Changes to a minibinder against an Acinetobacter TonB-dependent receptor domain

An exposed β-strand edge poses a particular chemical problem: its backbone amides and carbonyls can already hydrogen-bond to water, so a binder has to replace that water with well-aligned partners while fitting its side chains among the target's. The target here was a TonB-dependent receptor domain-containing protein from Acinetobacter, and the starting design was a 67-residue minibinder whose first strand paired with the target's last. All structures and shifts in binding were computed, with none measured experimentally.

Target sequence: EMSSDANASNVGTALDNIPEHAYSLSARYKFDPASKLGWYIGGGFRGETYKTMDKLDVHIPGYTVFDTEAGYDAEHWGAQLAIRNLFDKDYYAGALNENLVTLGNPRQINFTVKFNY

Starting binder: DPAPPFDLPPDDNDLQIELTITIQERGDRIVIYVEIRIRYDGRVVIYTVVIRPDGGVVVVVRREEVQ

The predicted pose of the binder on its target:
Amino acid sequence: EMSSDANASNVGTALDNIPEHAYSLSARYKFDPASKLGWYIGGGFRGETYKTMDKLDVHIPGYTVFDTEAGYDAEHWGAQLAIRNLFDKDYYAGALNENLVTLGNPRQINFTVKFNY
Amino acid sequence: DPAPPFDLPPDDNDLQIELTITIQERGDRIVIYVEIRIRYDGRVVIYTVVIRPDGGVVVVVRREEVQ
């Protein structure tokens, strides 16, 4: 069952053209929580539920992927190393039509540096 | 000394520079993305460099306005 608002006429019965349902949960741990600056680590998960387009007979499996990060924030700069899709899960991100689906991103290693002037 | 000092304009501190390097592996192929995002005075310019597995390089420049 897709997580949706409390419209009872659509709960559990609207199988065709169901809007995409996405979820995520993440957390970050700061080594010095009293400061706005310093080191941190974090991570979480994100995904989408199973989707169906019954009029087109298209079924897109759901997925869940995990991300992790570590970084440092200073007053005028910051740096972060992140790994998205940590376990390199193969998944479909969506469909353009019944014959064309898009692949989800594989594992990515991101290194970001920012400067605030 | 590390990177040069970050001098902000007086009364204007909306200059932001973000460099992101992304390494992505699809099967046995590696793609590297380098993105430089520069925000100043409500404008954003994005330079994206894509290094493909065959060694080819594509450079894309985009401009957008940020509220």

Every change was made in the binder, and each mutant was built on the best design so far.

Mutant 1. The changes were leucine 15 to tyrosine, leucine 19 to serine and threonine 22 to aspartate. Loop residue Leu15 had packed against target Tyr117 and paired with its backbone. In the binder's first strand, Leu19 had paired with target Val113, while Thr22 had touched target Gln108 and hydrogen-bonded to Asn110. Against the starting design, this mutant likely lost on binding by a wide margin. No reliable pose emerged. Serine and aspartate favor strands less than the residues they replaced, which may have undermined the pairing.

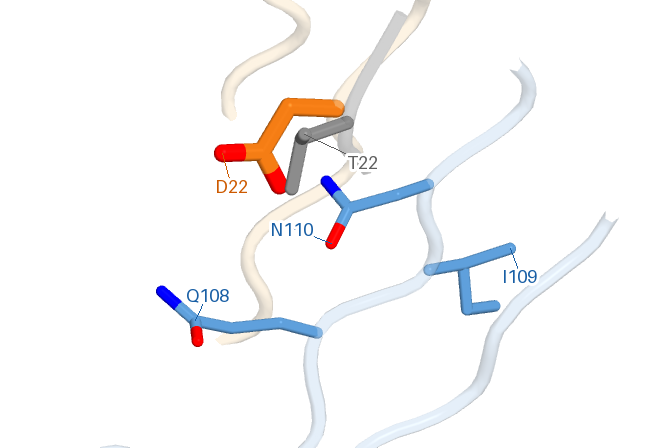
Threonine 22 to aspartate, with the old side chain gray, the new one orange, and target Gln108, Ile109 and Asn110 blue. Here and below, any dashes link polar atoms that lie close in one sampled model; some don't hold up in repeat predictions, and the text doesn't count them.

Mutant 2. This changed aspartate 7 to methionine, glutamate 25 to aspartate and arginine 26 to phenylalanine. Binder Asp7 had no lasting contact, Glu25 had grazed target Pro106 and Arg107, and binder Arg26 had rested on target Pro106 and hydrogen-bonded to the Gly104 backbone. In the prediction, the mutant performed on par with the starting design, which was retained. Asp25 gained backbone pairing and a salt bridge with target Arg107 but sat near the like-charged target Asp88. Phe26 kept only the packing, and binder Gln24 lost its hydrogen bond to target Gln108, so gains and losses may have cancelled.

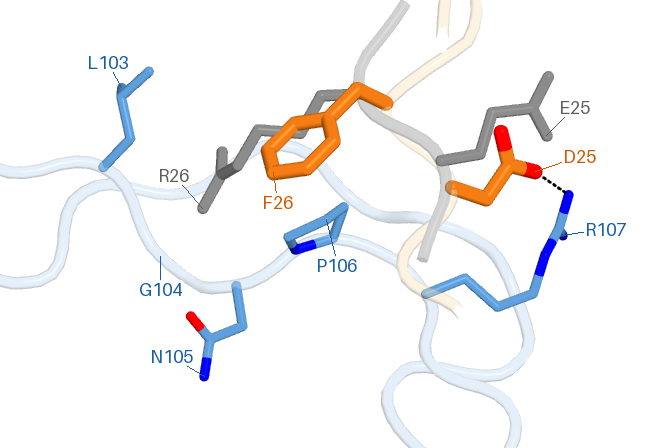
Arginine 26 to phenylalanine and glutamate 25 to aspartate, beside target Leu103 through Arg107.

Mutant 3. The changes were phenylalanine 6 to asparagine, leucine 15 to histidine and isoleucine 21 to alanine. Binder Phe6 had no regular partner, Leu15 had lain against target Tyr117, and Ile21 had paired with target Phe111. Predicted binding was steady, and the changes were not kept. The pose shifted and binder Gln16 reached target Lys114 and Asn116. His15 and Ala21 preserved the backbone pairing, which apparently did not require the original side chains.

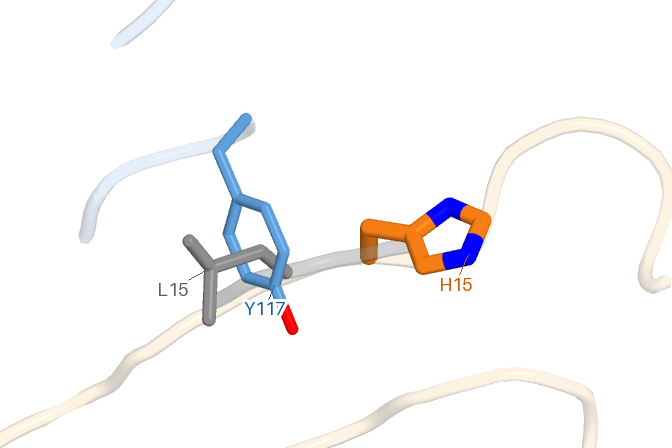
Leucine 15 to histidine, beside target Tyr117.

Mutant 4. This changed phenylalanine 6 to isoleucine, aspartate 11 to alanine and leucine 15 to asparagine. Of these loop residues, only Leu15 had consistently touched the target, at Tyr117. When the combination was tried, binding rose, per the model, and all three changes were carried forward. Asn15 kept the old contacts, while Ile6 and Ala11 found no stable ones. Binder Gln16 gained a hydrogen bond to target Asn116, and binder Arg39 and Tyr40, in the second strand, engaged target Tyr117. The changes may have seated the binder more closely around the target's C-terminal end.

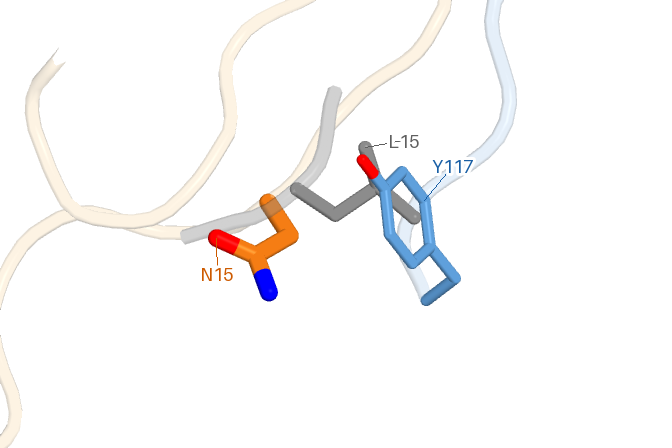
Leucine 15 to asparagine, beside target Tyr117.

Mutant 5. The changes were glutamate 18 to arginine, leucine 19 to histidine and isoleucine 23 to valine, all in the first strand. Glu18 had lain against target Thr112 and Lys114, while Leu19 and Ile23 had paired with target Val113 and Ile109, respectively. Per the model, the set probably lowered affinity, and it was dropped. Those contacts survived, and binder Asp12 gained a salt bridge to target Lys114, but binder Arg26 let go of target Leu103 and Gly104. Loosening at that end may have outweighed the gain.

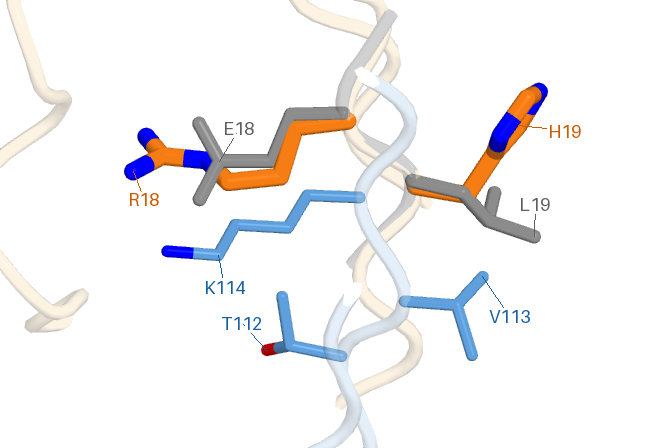
Glutamate 18 to arginine and leucine 19 to histidine, with target Thr112, Val113 and Lys114.

Mutant 6. This changed glutamate 18 to aspartate, threonine 22 to leucine and glutamine 24 to phenylalanine. Glu18 had touched target Thr112 and Lys114, while Thr22 and Gln24 had hydrogen-bonded to target Asn110 and Gln108, respectively. Note on this set: predicted binding went down sharply, and nothing was kept. The binder could not be placed with confidence. Leucine and phenylalanine side chains cannot hydrogen-bond, a plausible cost opposite the target's amides, although no change was tested alone.

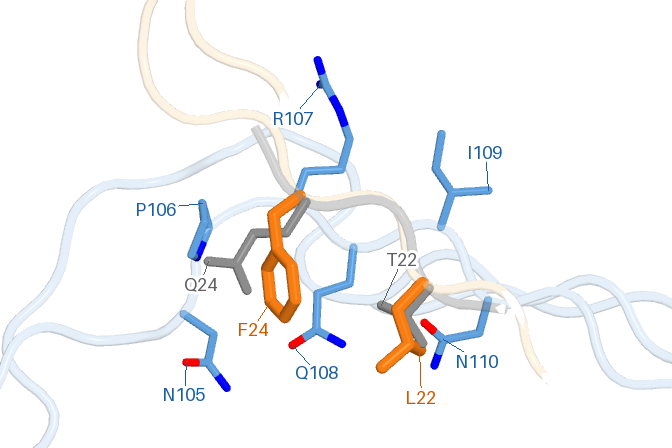
Glutamine 24 to phenylalanine and threonine 22 to leucine, with target Asn105 through Asn110.

Mutant 7. The changes were isoleucine 17 to valine, threonine 20 to phenylalanine and arginine 39 to isoleucine. Ile17 had paired with target Phe115 and touched Tyr117, binder Thr20 had hydrogen-bonded to target Thr112, and binder Arg39 had made a backbone hydrogen bond to target Tyr117. Against the best design so far, the mutant likely lost heavily on predicted binding and was set aside. Val17 stayed paired and Phe20 lay against target Asn110 and Thr112, but Ile39 only brushed target Tyr117. The added packing perhaps failed to repay the lost hydrogen bonds.

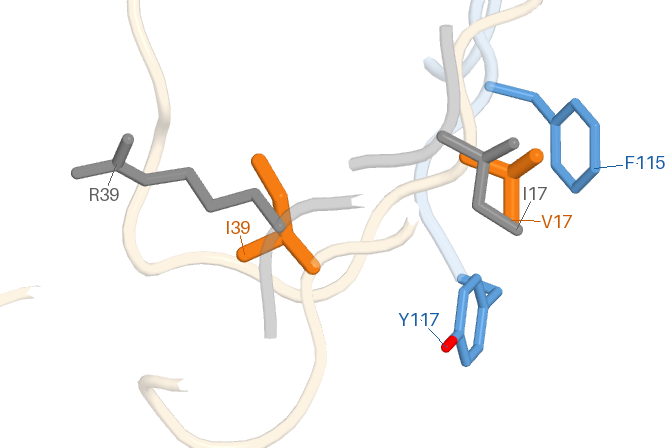
Isoleucine 17 to valine and arginine 39 to isoleucine, with target Phe115 and Tyr117.

Mutant 8. The only change was glutamine 24 to glutamate. Gln24 had packed against target Pro106 and Gln108, hydrogen-bonding to the latter. In the model, this mutant performed on par with the best design so far and was not adopted. Glu24 made the same contacts, presumably because it has a similar shape and still accepts hydrogen bonds, although binder Arg26 lost hold of target Leu103 and Gly104.

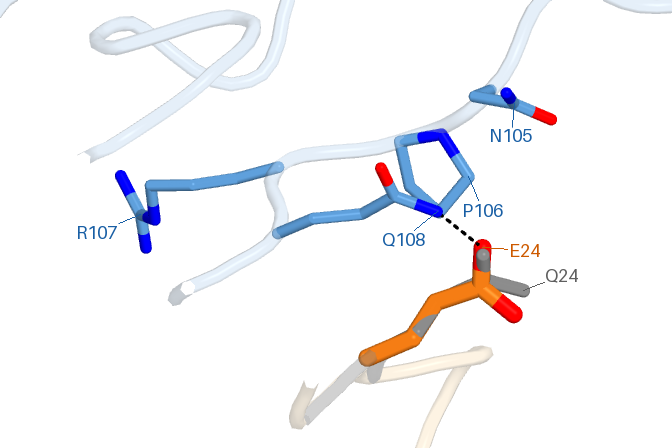
Glutamine 24 to glutamate, with target Asn105 through Gln108.

Mutant 9. This changed valine 31 to threonine, at a second-strand position without lasting target contact. For this change, computed binding was higher, and it was carried forward. Thr31 made no lasting contact either, so the contacts did not explain the gain.

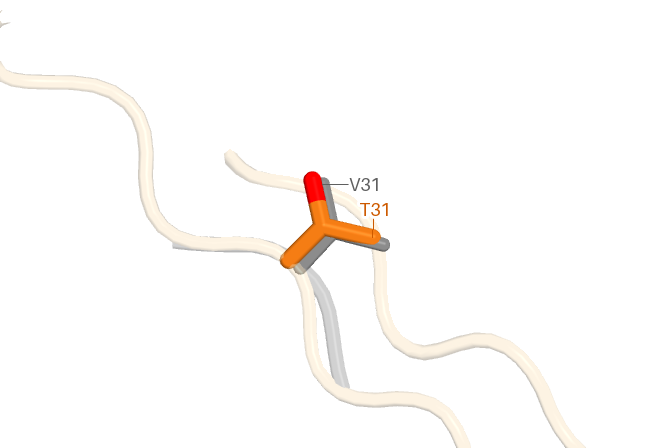
Valine 31 to threonine, with no target residue near enough to draw.

Mutant 10. The change was asparagine 15 to leucine, restoring the starting residue. Asn15 had packed and paired with target Tyr117. With leucine tried again, binding dropped, per the model, so Asn15 stayed. Leu15 made the same direct contacts, but binder Gln16 lost target Lys114 and Asn116, and binder Ile17 lost target Tyr117. Asparagine may have helped indirectly, by favoring a loop shape that positioned its neighbors.

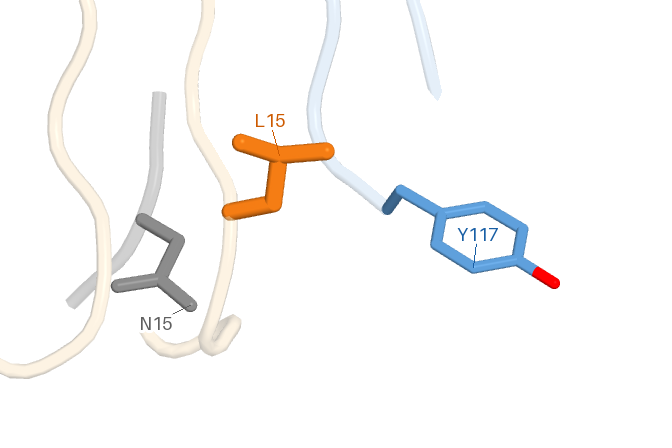
Asparagine 15 to leucine, beside target Tyr117.

Mutant 11. The changes were aspartate 1 to tyrosine, leucine 8 to threonine and glutamate 18 to lysine. Binder Asp1 had made backbone hydrogen bonds to target Asn105 and Gln108, Leu8 had touched target Lys114, and Glu18 had touched target Thr112 and Lys114. Per the model, these changes probably did not alter affinity, and none was kept. Tyr1 and Thr8 disengaged, suggesting that those loop contacts contributed little at this stage. Lys18 packed as glutamate had, despite the reversed charge.

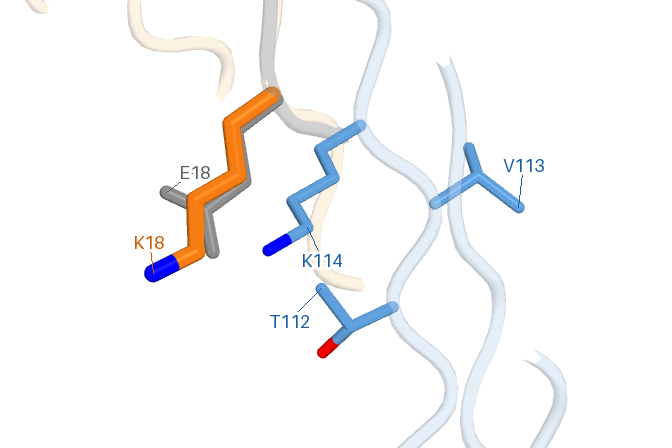
Glutamate 18 to lysine, with target Thr112, Val113 and Lys114.

Mutant 12. This changed threonine 20 to aspartate, where the hydroxyl had hydrogen-bonded to target Thr112. Note on this change: predicted binding stayed put, and Thr20 was retained. Asp20 bonded to target Asn110 and Thr112, and a shifted pose brought binder Ile6 onto target Gly78, Ala79 and Thr112. The cost of stripping water from a carboxylate may have offset these additions.

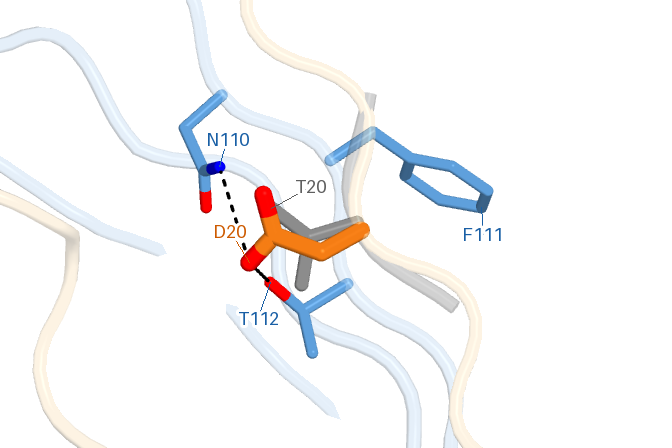
Threonine 20 to aspartate, with target Asn110, Phe111 and Thr112.

Mutant 13. The change was glutamate 18 to glutamine, removing a charge that had lain against target Thr112 and Lys114. Against the best design so far, it likely tied on predicted binding and was not kept. Gln18 packed in the same way. Together with mutant 11, this suggested that packing mattered more than charge here.

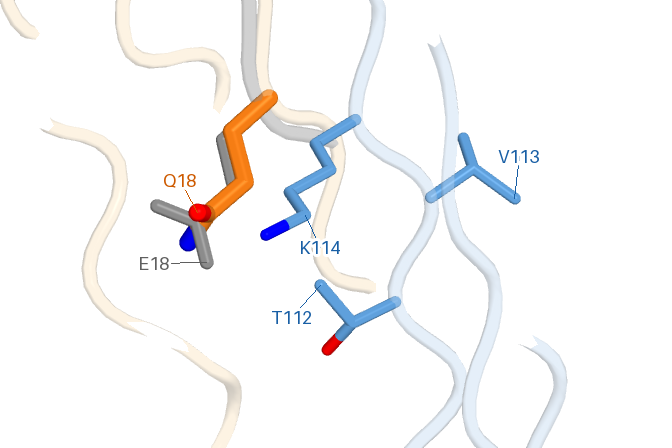
Glutamate 18 to glutamine, with target Thr112, Val113 and Lys114.

Mutant 14. The changes were proline 2 to phenylalanine, alanine 3 to phenylalanine and glutamine 24 to glutamate. Binder Pro2 had skimmed target Asn105 and Gln108, Ala3 had contacted target Arg84 and Gln108, and Gln24 had engaged target Pro106 and Gln108. The mutant was predicted to perform better than the best design so far, and all three changes were carried forward. In a shifted pose, Phe2 lay on target Ser26, Gly44, Arg46 and Asp67, and Phe3 covered target Gly42, Gly43 and Asp67 through Glu69. Binder Pro4 and Ile6 gained contacts along target Gly78 through Gln80, while Glu24 kept glutamine's partners. Glycines leave a sheet's surface open to flat rings, so the phenylalanine pair was the likelier cause, especially as Glu24 alone had tied earlier.

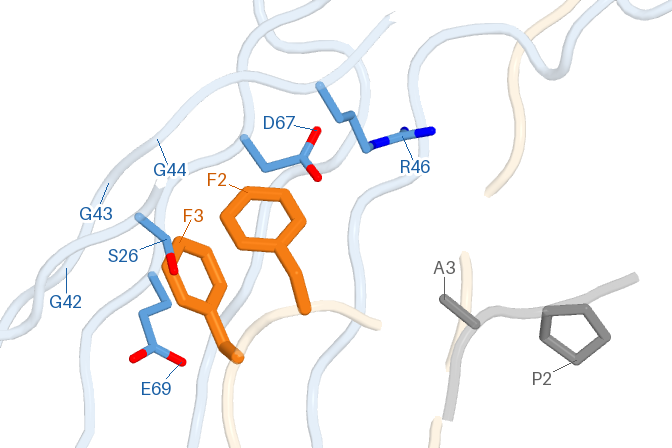
Alanine 3 to phenylalanine and proline 2 to phenylalanine, with the old binder overlaid on the new pose, near target Ser26, Gly42 through Gly44, Arg46, Asp67 and Glu69.

Mutant 15. This changed phenylalanine 2 to tyrosine, isoleucine 6 to tyrosine and asparagine 15 to methionine. Phe2 had covered the patch around target Gly44, Ile6 had bridged target Gly78 through Gln80 and Thr112 through Lys114, and Asn15 had held target Tyr117. Predicted binding was far lower, and the mutant was discarded. Neither tyrosine settled on the target, binder Phe3 lost contacts too, and Met15 kept only its backbone pairing. Added bulk or hydroxyl groups may have dislodged the whole loop, and losing Asn15 may also have contributed.

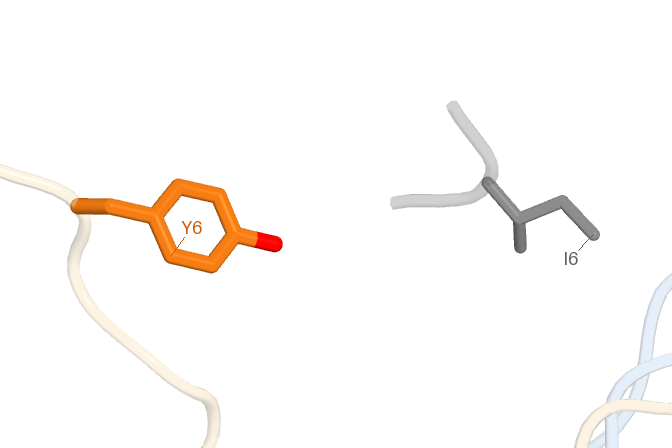
Isoleucine 6 to tyrosine, with the old binder overlaid on the new pose and no target residue near enough to draw.

Mutant 16. The changes were phenylalanine 3 to serine, leucine 8 to tyrosine and arginine 26 to isoleucine. Phe3 had covered the patch around target Gly42, Leu8 had nestled against target His76, Trp77 and Lys114 through Asn116, and binder Arg26 had engaged target Leu103, Gly104 and Pro106. When these were tried, binding dropped steeply, per the model, and none was kept. Ser3 and Tyr8 had no stable partners, Ile26 retained only target Pro106, and the unchanged binder Phe2 lost target Ser26, Gly44 and Arg46. The loop's hydrophobic contacts again appeared to depend on one another.

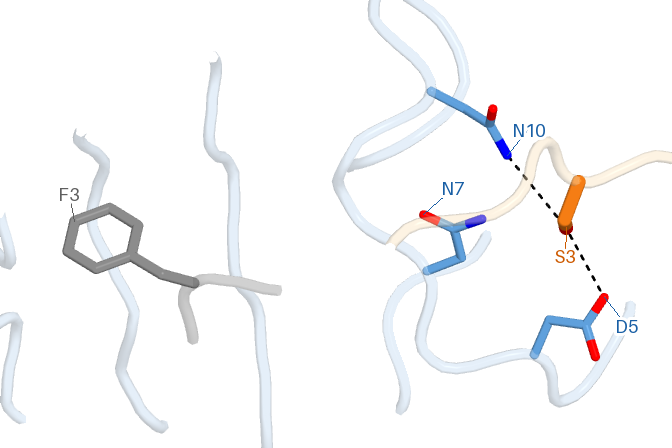
Phenylalanine 3 to serine, with the old binder overlaid on the new pose, near target Asp5, Asn7 and Asn10.

Mutant 17. This changed isoleucine 21 to methionine, glutamate 24 to histidine and arginine 39 to methionine. Ile21 and Arg39 had made backbone hydrogen bonds to target Phe111 and Tyr117, respectively, and Glu24 had engaged target Pro106 and Gln108. Per the model, the set probably lowered affinity, and it was not kept. Hydrogen bonding persisted at the changed positions, but His24 left target Pro106 and binder Arg26 lost its bond to target Gly104. That bond had also vanished in mutants that tied, so the contacts offered only a partial explanation.

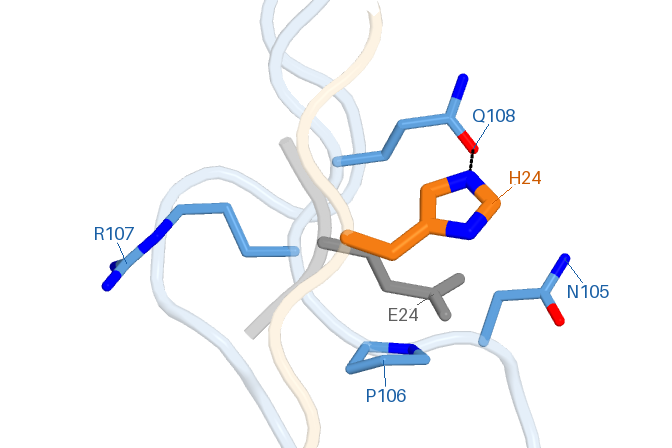
Glutamate 24 to histidine, with target Asn105 through Gln108.

Mutant 14 was the best design overall, with a confidently modelled interface and predicted binding far better than at the start. It carried Phe2, Phe3, Ile6, Ala11, Asn15, Glu24 and Thr31 in place of the original residues.

Final binder: DFFPPIDLPPADNDNQIELTITIEERGDRITIYVEIRIRYDGRVVIYTVVIRPDGGVVVVVRREEVQ

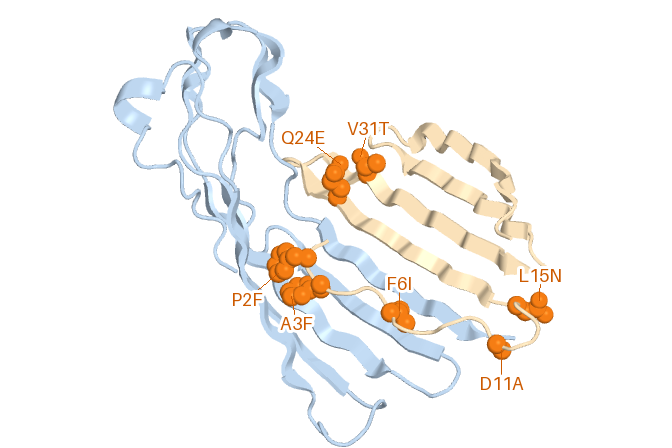
The whole final complex, with the target pale blue, the binder pale orange and side chains that differ from the start as orange spheres.

The predictions favored a binder strand whose positions 15, 17, 19, 21, 23 and 25 paired with the target backbone from Tyr117 back to Arg107. Between these, they favored polar side chains opposite the target's amides: threonine at 22 for target Asn110, and glutamine or glutamate at 24 for target Gln108. Binder position 18 tolerated glutamate, glutamine or lysine, and position 20 threonine or aspartate. Asparagine was preferred to leucine at 15, and threonine to valine at 31, away from the interface. Binder Arg26 and Arg39 contacted opposite ends of the paired region.

The predictions also favored a hydrophobic binder loop lying across the target's sheet, with phenylalanines at 2 and 3 over the glycine-rich patch and aliphatic side chains at 6 and 8. They disfavored mutants that put tyrosine or serine at those loop positions, replaced Thr22, made position 19 polar, or placed aromatic rings at 20 or 24. Each of those changes came with others, so the cautions apply most firmly to the combinations tried.